Designing a nanobody against PatD

The helical site on the cyanobacterial heterocyst frequency control protein PatD poses a problem of mixed chemistry. Glutamates and glutamines surround small hydrophobic patches, so a binder must cover nonpolar surface while accommodating charges that are costly to strip of water. All structures and binding effects here come from computation, and none has been measured in the laboratory.

The target sequence is: MLPLSYRERYQVFLETLKQLQEHLHTDFNPKQLKAIFSQLQAQFQEEIMSLTGEELTGETRSRWQSSQTEVHRMMRLLQNDMMFLQTSRSSQTSQQRLTTVRDRVGKLIDFADAFTKE

The starting nanobody is: QVQLQESGGGLVQAGGSLRLSCAKSGRTSSVLVMGWFRQAPGKEREFVAAIQTTLGTTNYADSVKGRFTILRDKGMNTAYLQMNSLEPEDTAVYYCAAEGRRRFSEENVRFWGQGTQVTVSS

Folding the sequences together gives this model.
Amino acid sequence: MLPLSYRERYQVFLETLKQLQEHLHTDFNPKQLKAIFSQLQAQFQEEIMSLTGEELTGETRSRWQSSQTEVHRMMRLLQNDMMFLQTSRSSQTSQQRLTTVRDRVGKLIDFADAFTKE
Amino acid sequence: QVQLQESGGGLVQAGGSLRLSCAKSGRTSSVLVMGWFRQAPGKEREFVAAIQTTLGTTNYADSVKGRFTILRDKGMNTAYLQMNSLEPEDTAVYYCAAEGRRRFSEENVRFWGQGTQVTVSS
Repeated sequence: MLPLSYRERYQVFLETLKQLQEHLHTDFNPKQLKAIFSQLQAQFQEEIMSLTGEELTGETRSRWQSSQTEVHRMMRLLQNDMMFLQTSRSSQTSQQRLTTVRDRVGKLIDFADAFTKE
Repeated sequence: QVQLQESGGGLVQAGGSLRLSCAKSGRTSSVLVMGWFRQAPGKEREFVAAIQTTLGTTNYADSVKGRFTILRDKGMNTAYLQMNSLEPEDTAVYYCAAEGRRRFSEENVRFWGQGTQVTVSS
């Protein structure tokens, strides 16, 4: 089980991820998506990347470290996809990016949700 | 940690207006909603208004709809409560509140301001 402080940080992260997901599934507004994603990146930097795992032991630490590595990778990839999505002029390119972004956000939600419950 | 600094309270005649402000500082990325609660003498603290910090979506208690407007600045660090057509029953201590969940409720408030008195005389 993760410490309460870890779970609280992932809870905030999860709320913003869900907000992003909701706006990716409607007629999205690029300004709104940019604003939500900027909040998510700030939370990642301030609340998630600062977690060291030093308080964790055994299998909990190993599972957390593996998942956190994936979260870091997905956030980097998502940043690139969001940048291209906001500047894309082709509707086909935008739809392919949007599909990838939706999938990546869904996976991030799964990681964050698991950490709020454990 | 997040700190909330309130200002703008005071004494006003019925029908008058006041504007409250609340600035957040510190690790503010954890704040998703800002708003106000108020507590009149002898009453329970009650919700007044809330604004989502990123998208600006607002919610109001029925008792203040049409008279109060909640706003935020471009930097999203300051929320304002414009209170128009004030009535004596609006007299209360107004508390700025900040939450890390999108549903704004007293039990979910993570950070409180110090409170500012608003007094509406008839």

Residues are numbered sequentially along each chain, without an antibody numbering scheme. Each step mutates the parent sequence, meaning the best binder so far, and is compared with it.

1. Gly100Glu/Arg101Gln brings a predicted loss in binding. In CDR3, Gly100 grazes target Val12 and Glu15, while Arg101 rests against target Gln11. The variant has no reliable modelled pose. Adding an acid and removing a positive charge near Glu15 plausibly causes repulsion, though the two effects cannot be separated.

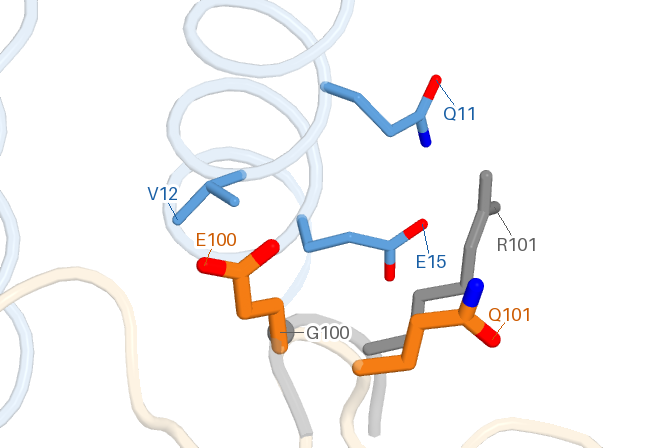
Gly100Glu/Arg101Gln near target Gln11, Val12 and Glu15, with old side chains gray, new ones orange and target residues blue. Each close-up shows one of several predicted models, with close polar atoms joined by dashes; the text counts only contacts that most of the models share.

2. I'd call Leu55Arg a heavy loser for predicted binding. Leu55 in CDR2 nestles against target His23, Gln32 and Ile36, and with arginine no convincing complex emerges. Because this mutation stands alone, it suggests that the patch poorly accommodates a long, charged side chain.

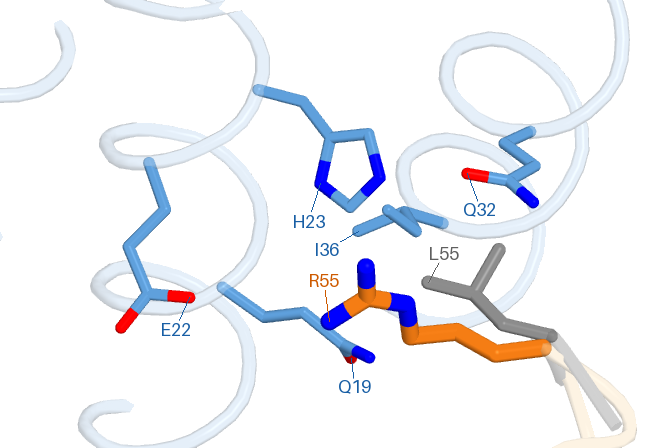
Leu55Arg beside target His23, Gln32 and Ile36.

3. With Leu32Met/Thr54Ser installed, the nanobody is expected to be an inferior binder. Leu32 in CDR1 lies against target Glu15 and Gln39, and Thr54 in CDR2 against target Ala35 and Ile36. The variant's placement is uncertain. Both mutations remove branching, which may loosen the fit.

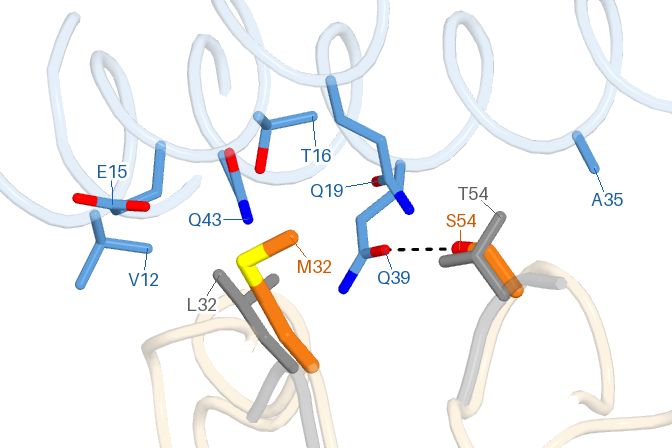
Leu32Met/Thr54Ser near target Glu15, Ala35 and Gln39.

4. After Ser29Met/Gly100Leu, the binder is predicted to hold the target more tightly, and this becomes the parent sequence. Ser29 in CDR1 hydrogen-bonds with target Gln39, Gln43 and Glu46, whereas Met29 lies against target Glu8. Leu100 covers target Glu8 and Val12, which glycine could scarcely reach. Added nonpolar contact may outweigh those hydrogen bonds and binder Arg27's lost salt bridge to target Glu47, but neither mutation can claim sole credit.

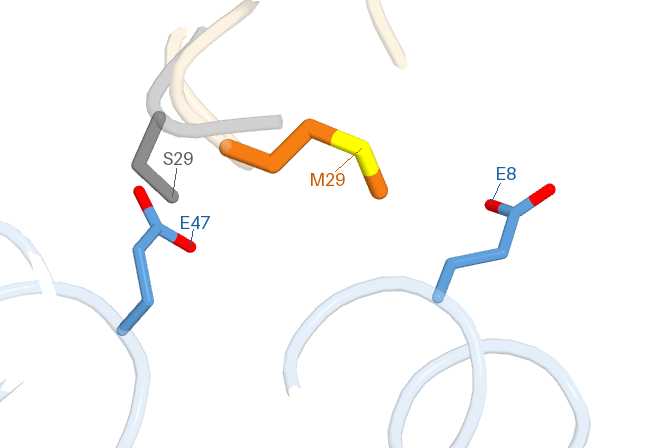
Ser29Met with target Glu8 and Glu47, the old binder laid onto the new pose.

5. For Leu55Phe/Arg101His, the computed consequence is a large loss. In the parent sequence, Leu55 contacts target Gln32 and Ile36, and Arg101 now forms a salt bridge with target Glu15. The variant finds no dependable pose. A rigid ring may fit poorly at 55, and mostly neutral histidine is a weak substitute for arginine's charge.

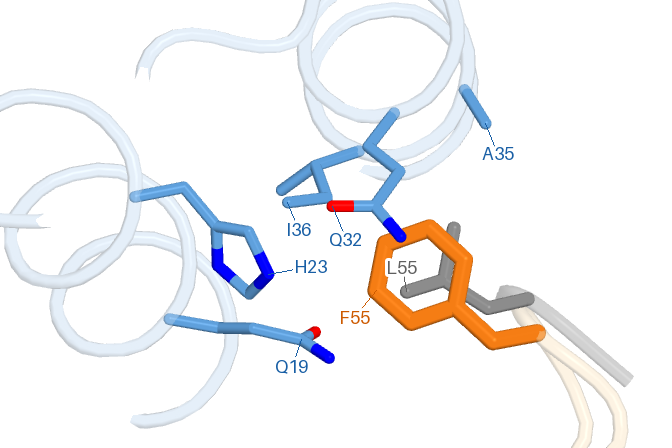
Leu55Phe beside target His23, Gln32 and Ile36.

6. Ser30Leu is a predicted winner and is carried forward. Ser30 in CDR1 offers a backbone hydrogen bond to target Glu47, while leucine packs against target Arg9, Val12 and Glu47. Binder Arg27 regains its bridge to Glu47, despite approaching the like-charged target Arg9, and Met29 moves from target Glu8 to Ala42. This lone mutation probably helps by covering valine and the carbon stems of charged neighbors.

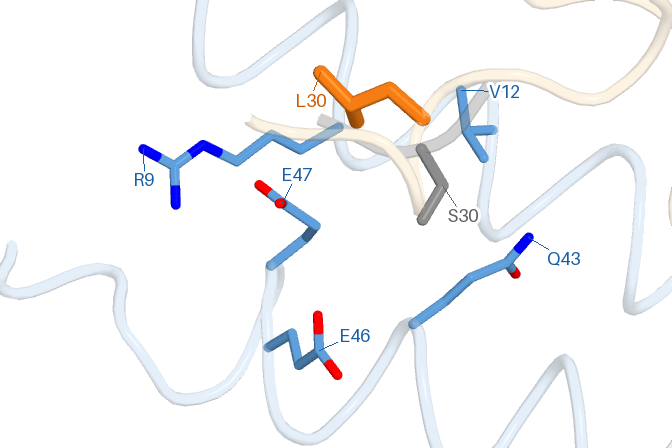
Ser30Leu among target Arg9, Val12 and Glu47.

7. With Arg102Ser/Arg110Lys in CDR3, the modelled binder is far inferior. Arg102 bridges target Glu15 and Glu22 and leans on Gln19, but serine manages only a hydrogen bond to Glu15. Lys110 keeps the salt bridge to target Glu8, though it and Leu100 stop packing there. Losing Arg102's reach and charge seems the likelier main cause.

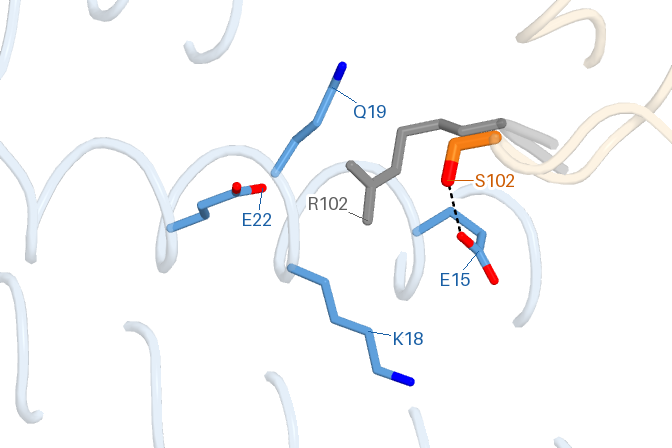
Arg102Ser facing target Glu15, Gln19 and Glu22.

8. After Arg27Phe/Leu100Asp, the predicted grip is much looser. Phenylalanine cannot replace Arg27's salt bridge to target Glu47, and aspartate brings negative charge to where Leu100 covers target Glu8 and Val12. No trustworthy pose results. Any relief of repulsion from target Arg9 apparently fails to compensate.

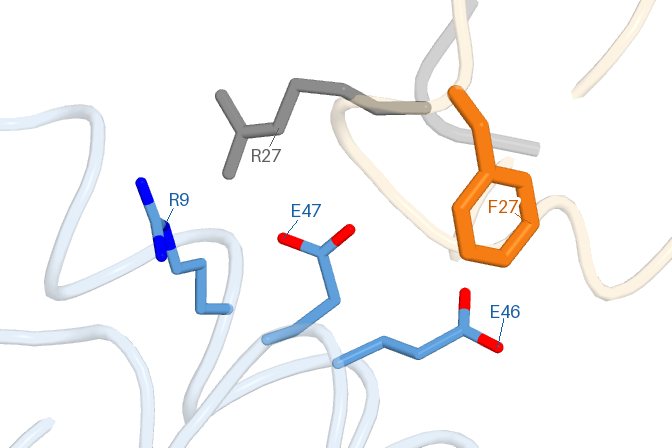
Arg27Phe near target Arg9 and Glu47, the variant laid onto the earlier design's pose.

9. Thr53Glu/Arg103Lys yields a computed gain and becomes the parent sequence. Thr53 in CDR2 only brushes target Gln39, and Glu53 makes no lasting contact. Neither arginine nor lysine at CDR3 position 103 engages the target steadily. The contacts do not explain this gain.

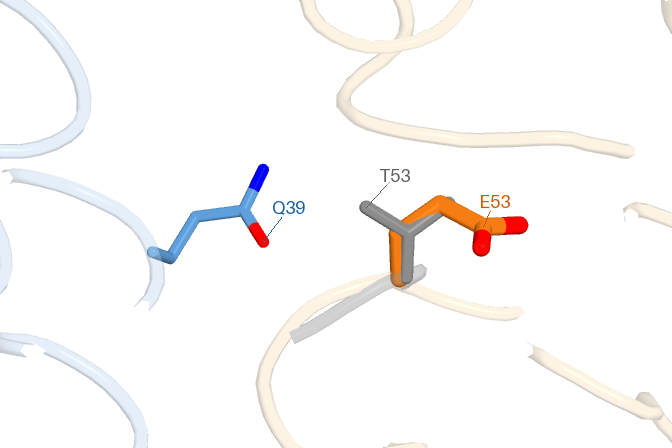
Thr53Glu near target Gln39.

10. I'd rate Leu55His/Arg110Asp a decisive loser in the predictions. Histidine makes Leu55's contact with target Gln32 and Ile36 more polar, while aspartate reverses the charge that pairs with target Glu8. The complex no longer settles into a credible arrangement, and either mutation could be responsible.

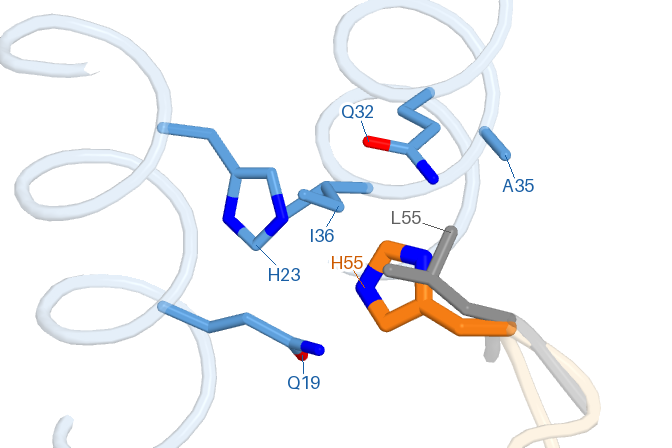
Leu55His near target Gln32 and Ile36, the variant laid onto the earlier design's pose.

11. With Leu30Lys/Leu100Glu installed, the nanobody should prove far inferior, by prediction. Both leucines cover target Val12, and the variant has no secure pose. Lysine would approach target Arg9 and glutamate target Glu8, so like-charge repulsion may compound the loss of hydrophobic packing.

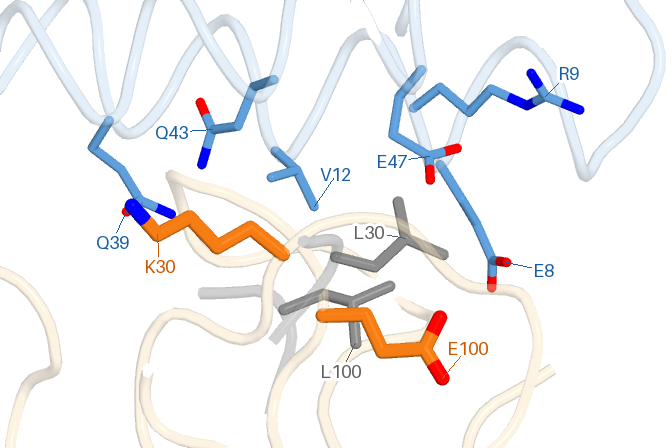
Leu30Lys/Leu100Glu around target Glu8, Arg9 and Val12, the variant laid onto the earlier design's pose.

12. After Leu32Tyr/Arg101Lys, the modelled hold is much weaker. Leu32 now touches target Val12 and Glu15; tyrosine keeps Glu15 and hydrogen-bonds to target Gln19 but leaves Val12, as does binder Leu30. Lys101 touches target Gln11 and Glu15 without arginine's salt bridge. New hydrogen bonding apparently cannot repay these losses.

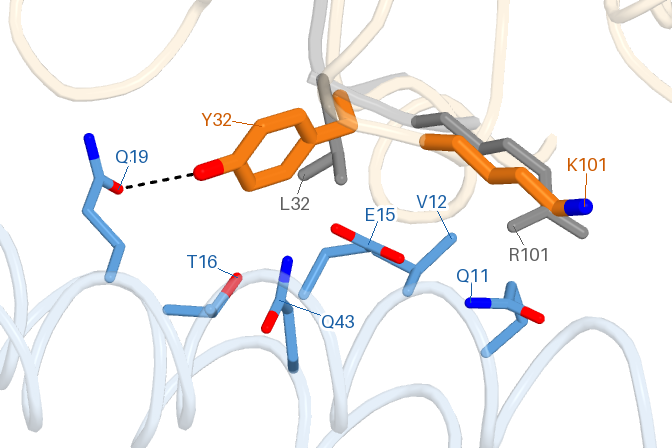
Leu32Tyr/Arg101Lys near target Gln11, Val12, Glu15 and Gln19.

13. Leu32Val/Arg110Lys produces a predicted loss. The shorter valine retains target Val12 but no longer reaches Glu15, and binder Arg102 loses its hydrogen bond to that glutamate's backbone. Lys110 preserves the bridge to target Glu8, so position 32 is the more likely culprit.

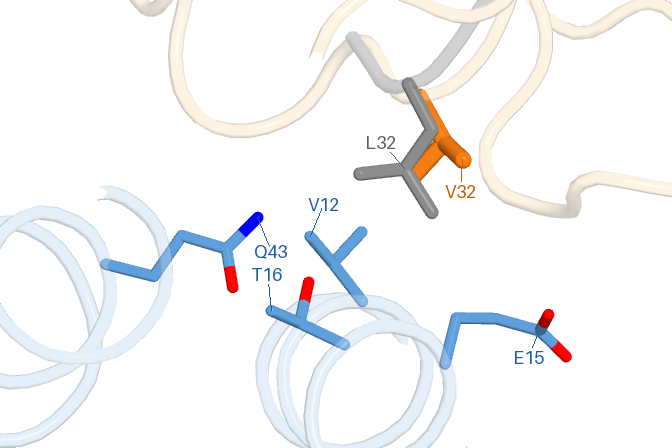
Leu32Val beside target Val12 and Glu15.

14. I'd call Met29Thr/Leu55Ser a major loser for computed binding. Met29 packs against target Ala42 and Glu46; threonine gives up Ala42 but hydrogen-bonds with target Gln39, Gln43, Glu46 and Glu47. Ser55 leaves target Ile36 and merely skims Gln19 and Gln32. Again, polar bonds seem a poor trade for nonpolar coverage.

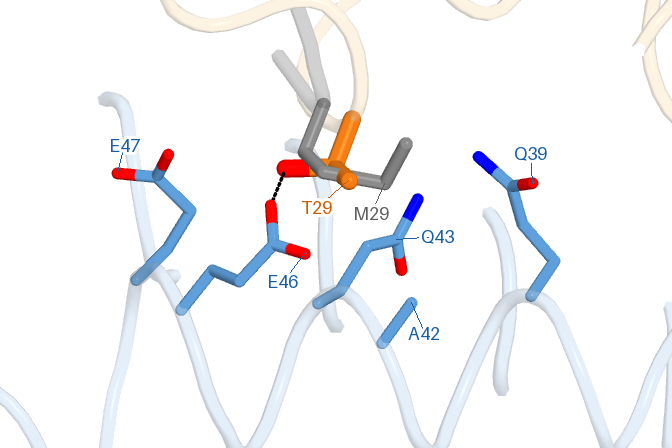
Met29Thr among target Gln39, Ala42, Gln43, Glu46 and Glu47.

15. With Met29Leu/Glu99Asp installed, the binder is predicted to be superior, and both mutations are kept. Leu29 retains methionine's contacts with target Ala42 and Glu46, while CDR3 position 99 has no steady contact before or after. Binder Arg101 gains packing against target Glu15 as Arg102 loses a hydrogen bond there. Leucine's lower flexibility may help, but the contacts leave the cause open.

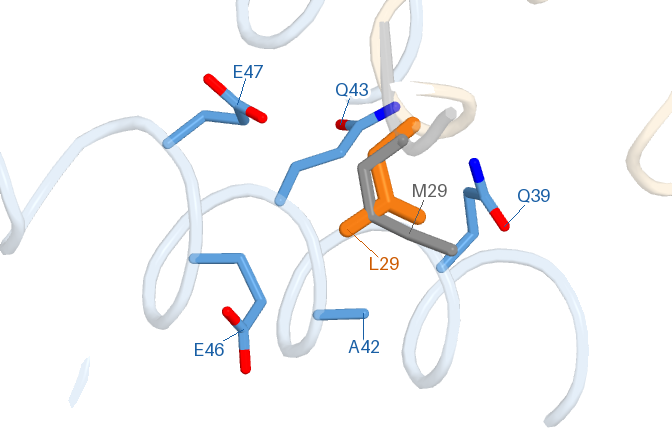
Met29Leu against target Ala42 and Glu46.

16. After Leu100Phe/Arg102His, the binder is expected to hold on far more loosely. Phe100 keeps target Glu8 and Val12 and adds Gln11. His102 touches target Glu15 and Gln19 but forfeits the salt bridges to Glu15 and Glu22. The missing charge probably dominates, leaving phenylalanine's own effect unresolved.

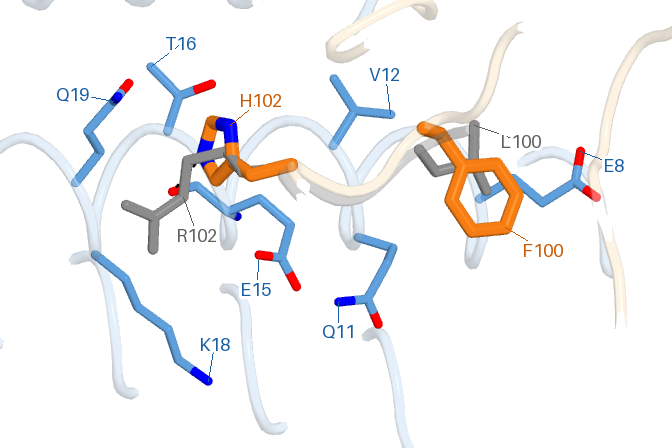
Leu100Phe/Arg102His near target Glu8, Val12, Glu15 and Gln19.

17. For Leu55Ser/Arg102Gly, the prediction is a steep loss. Serine removes the bulk that meets target His23, Gln32 and Ile36, and glycine removes the side chain bridging target Glu15 and Glu22. No well-defined pose remains, consistent with weakening both anchors at once.

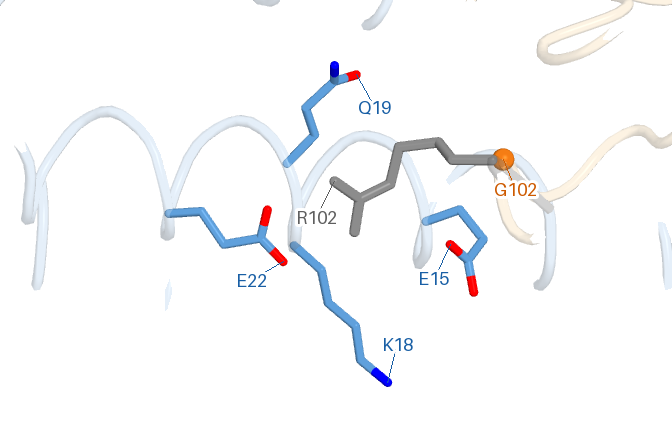
Arg102Gly near target Glu15 and Glu22, the variant laid onto the earlier design's pose.

The best design comes from step 15 and carries Ser29Leu/Ser30Leu/Thr53Glu/Glu99Asp/Gly100Leu/Arg103Lys. Its interface is modelled with confidence, and its predicted binding is far better than the starting nanobody's.

Its sequence is: QVQLQESGGGLVQAGGSLRLSCAKSGRTLLVLVMGWFRQAPGKEREFVAAIQETLGTTNYADSVKGRFTILRDKGMNTAYLQMNSLEPEDTAVYYCAADLRRKFSEENVRFWGQGTQVTVSS

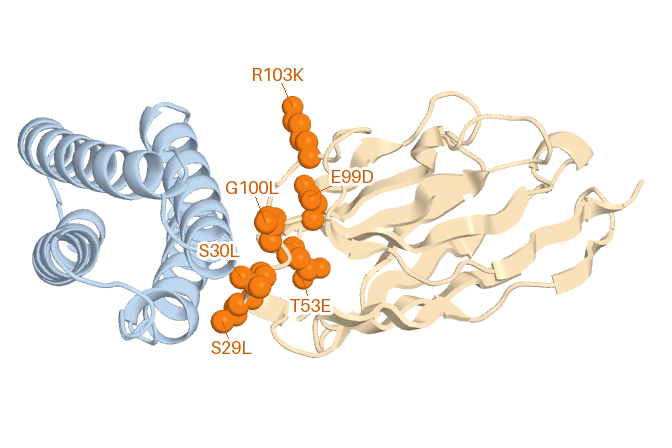
The final complex, with the target pale blue, the binder pale orange and side chains that differ from the start as orange spheres.

The predictions favor a binder that combines aliphatic packing with well-placed positive charge. Leucines at binder positions 30, 32 and 100 surround target Val12, Leu29 covers target Ala42, and Thr54 and Leu55 meet the patch around target Ile36. Arg102 pairs with target Glu15 and Glu22, Arg110 with Glu8, and Arg27 with Glu47, while Arg101 rests against Glu15.

The same predictions argue against acids at binder positions 100 and 110, lysine at 30, replacing Leu32, Leu55, Arg101 or Arg102, and trading hydrophobic coverage for extra hydrogen bonds. Only Ser30Leu and Leu55Arg are tested alone, so the other preferences are inferences from paired mutations.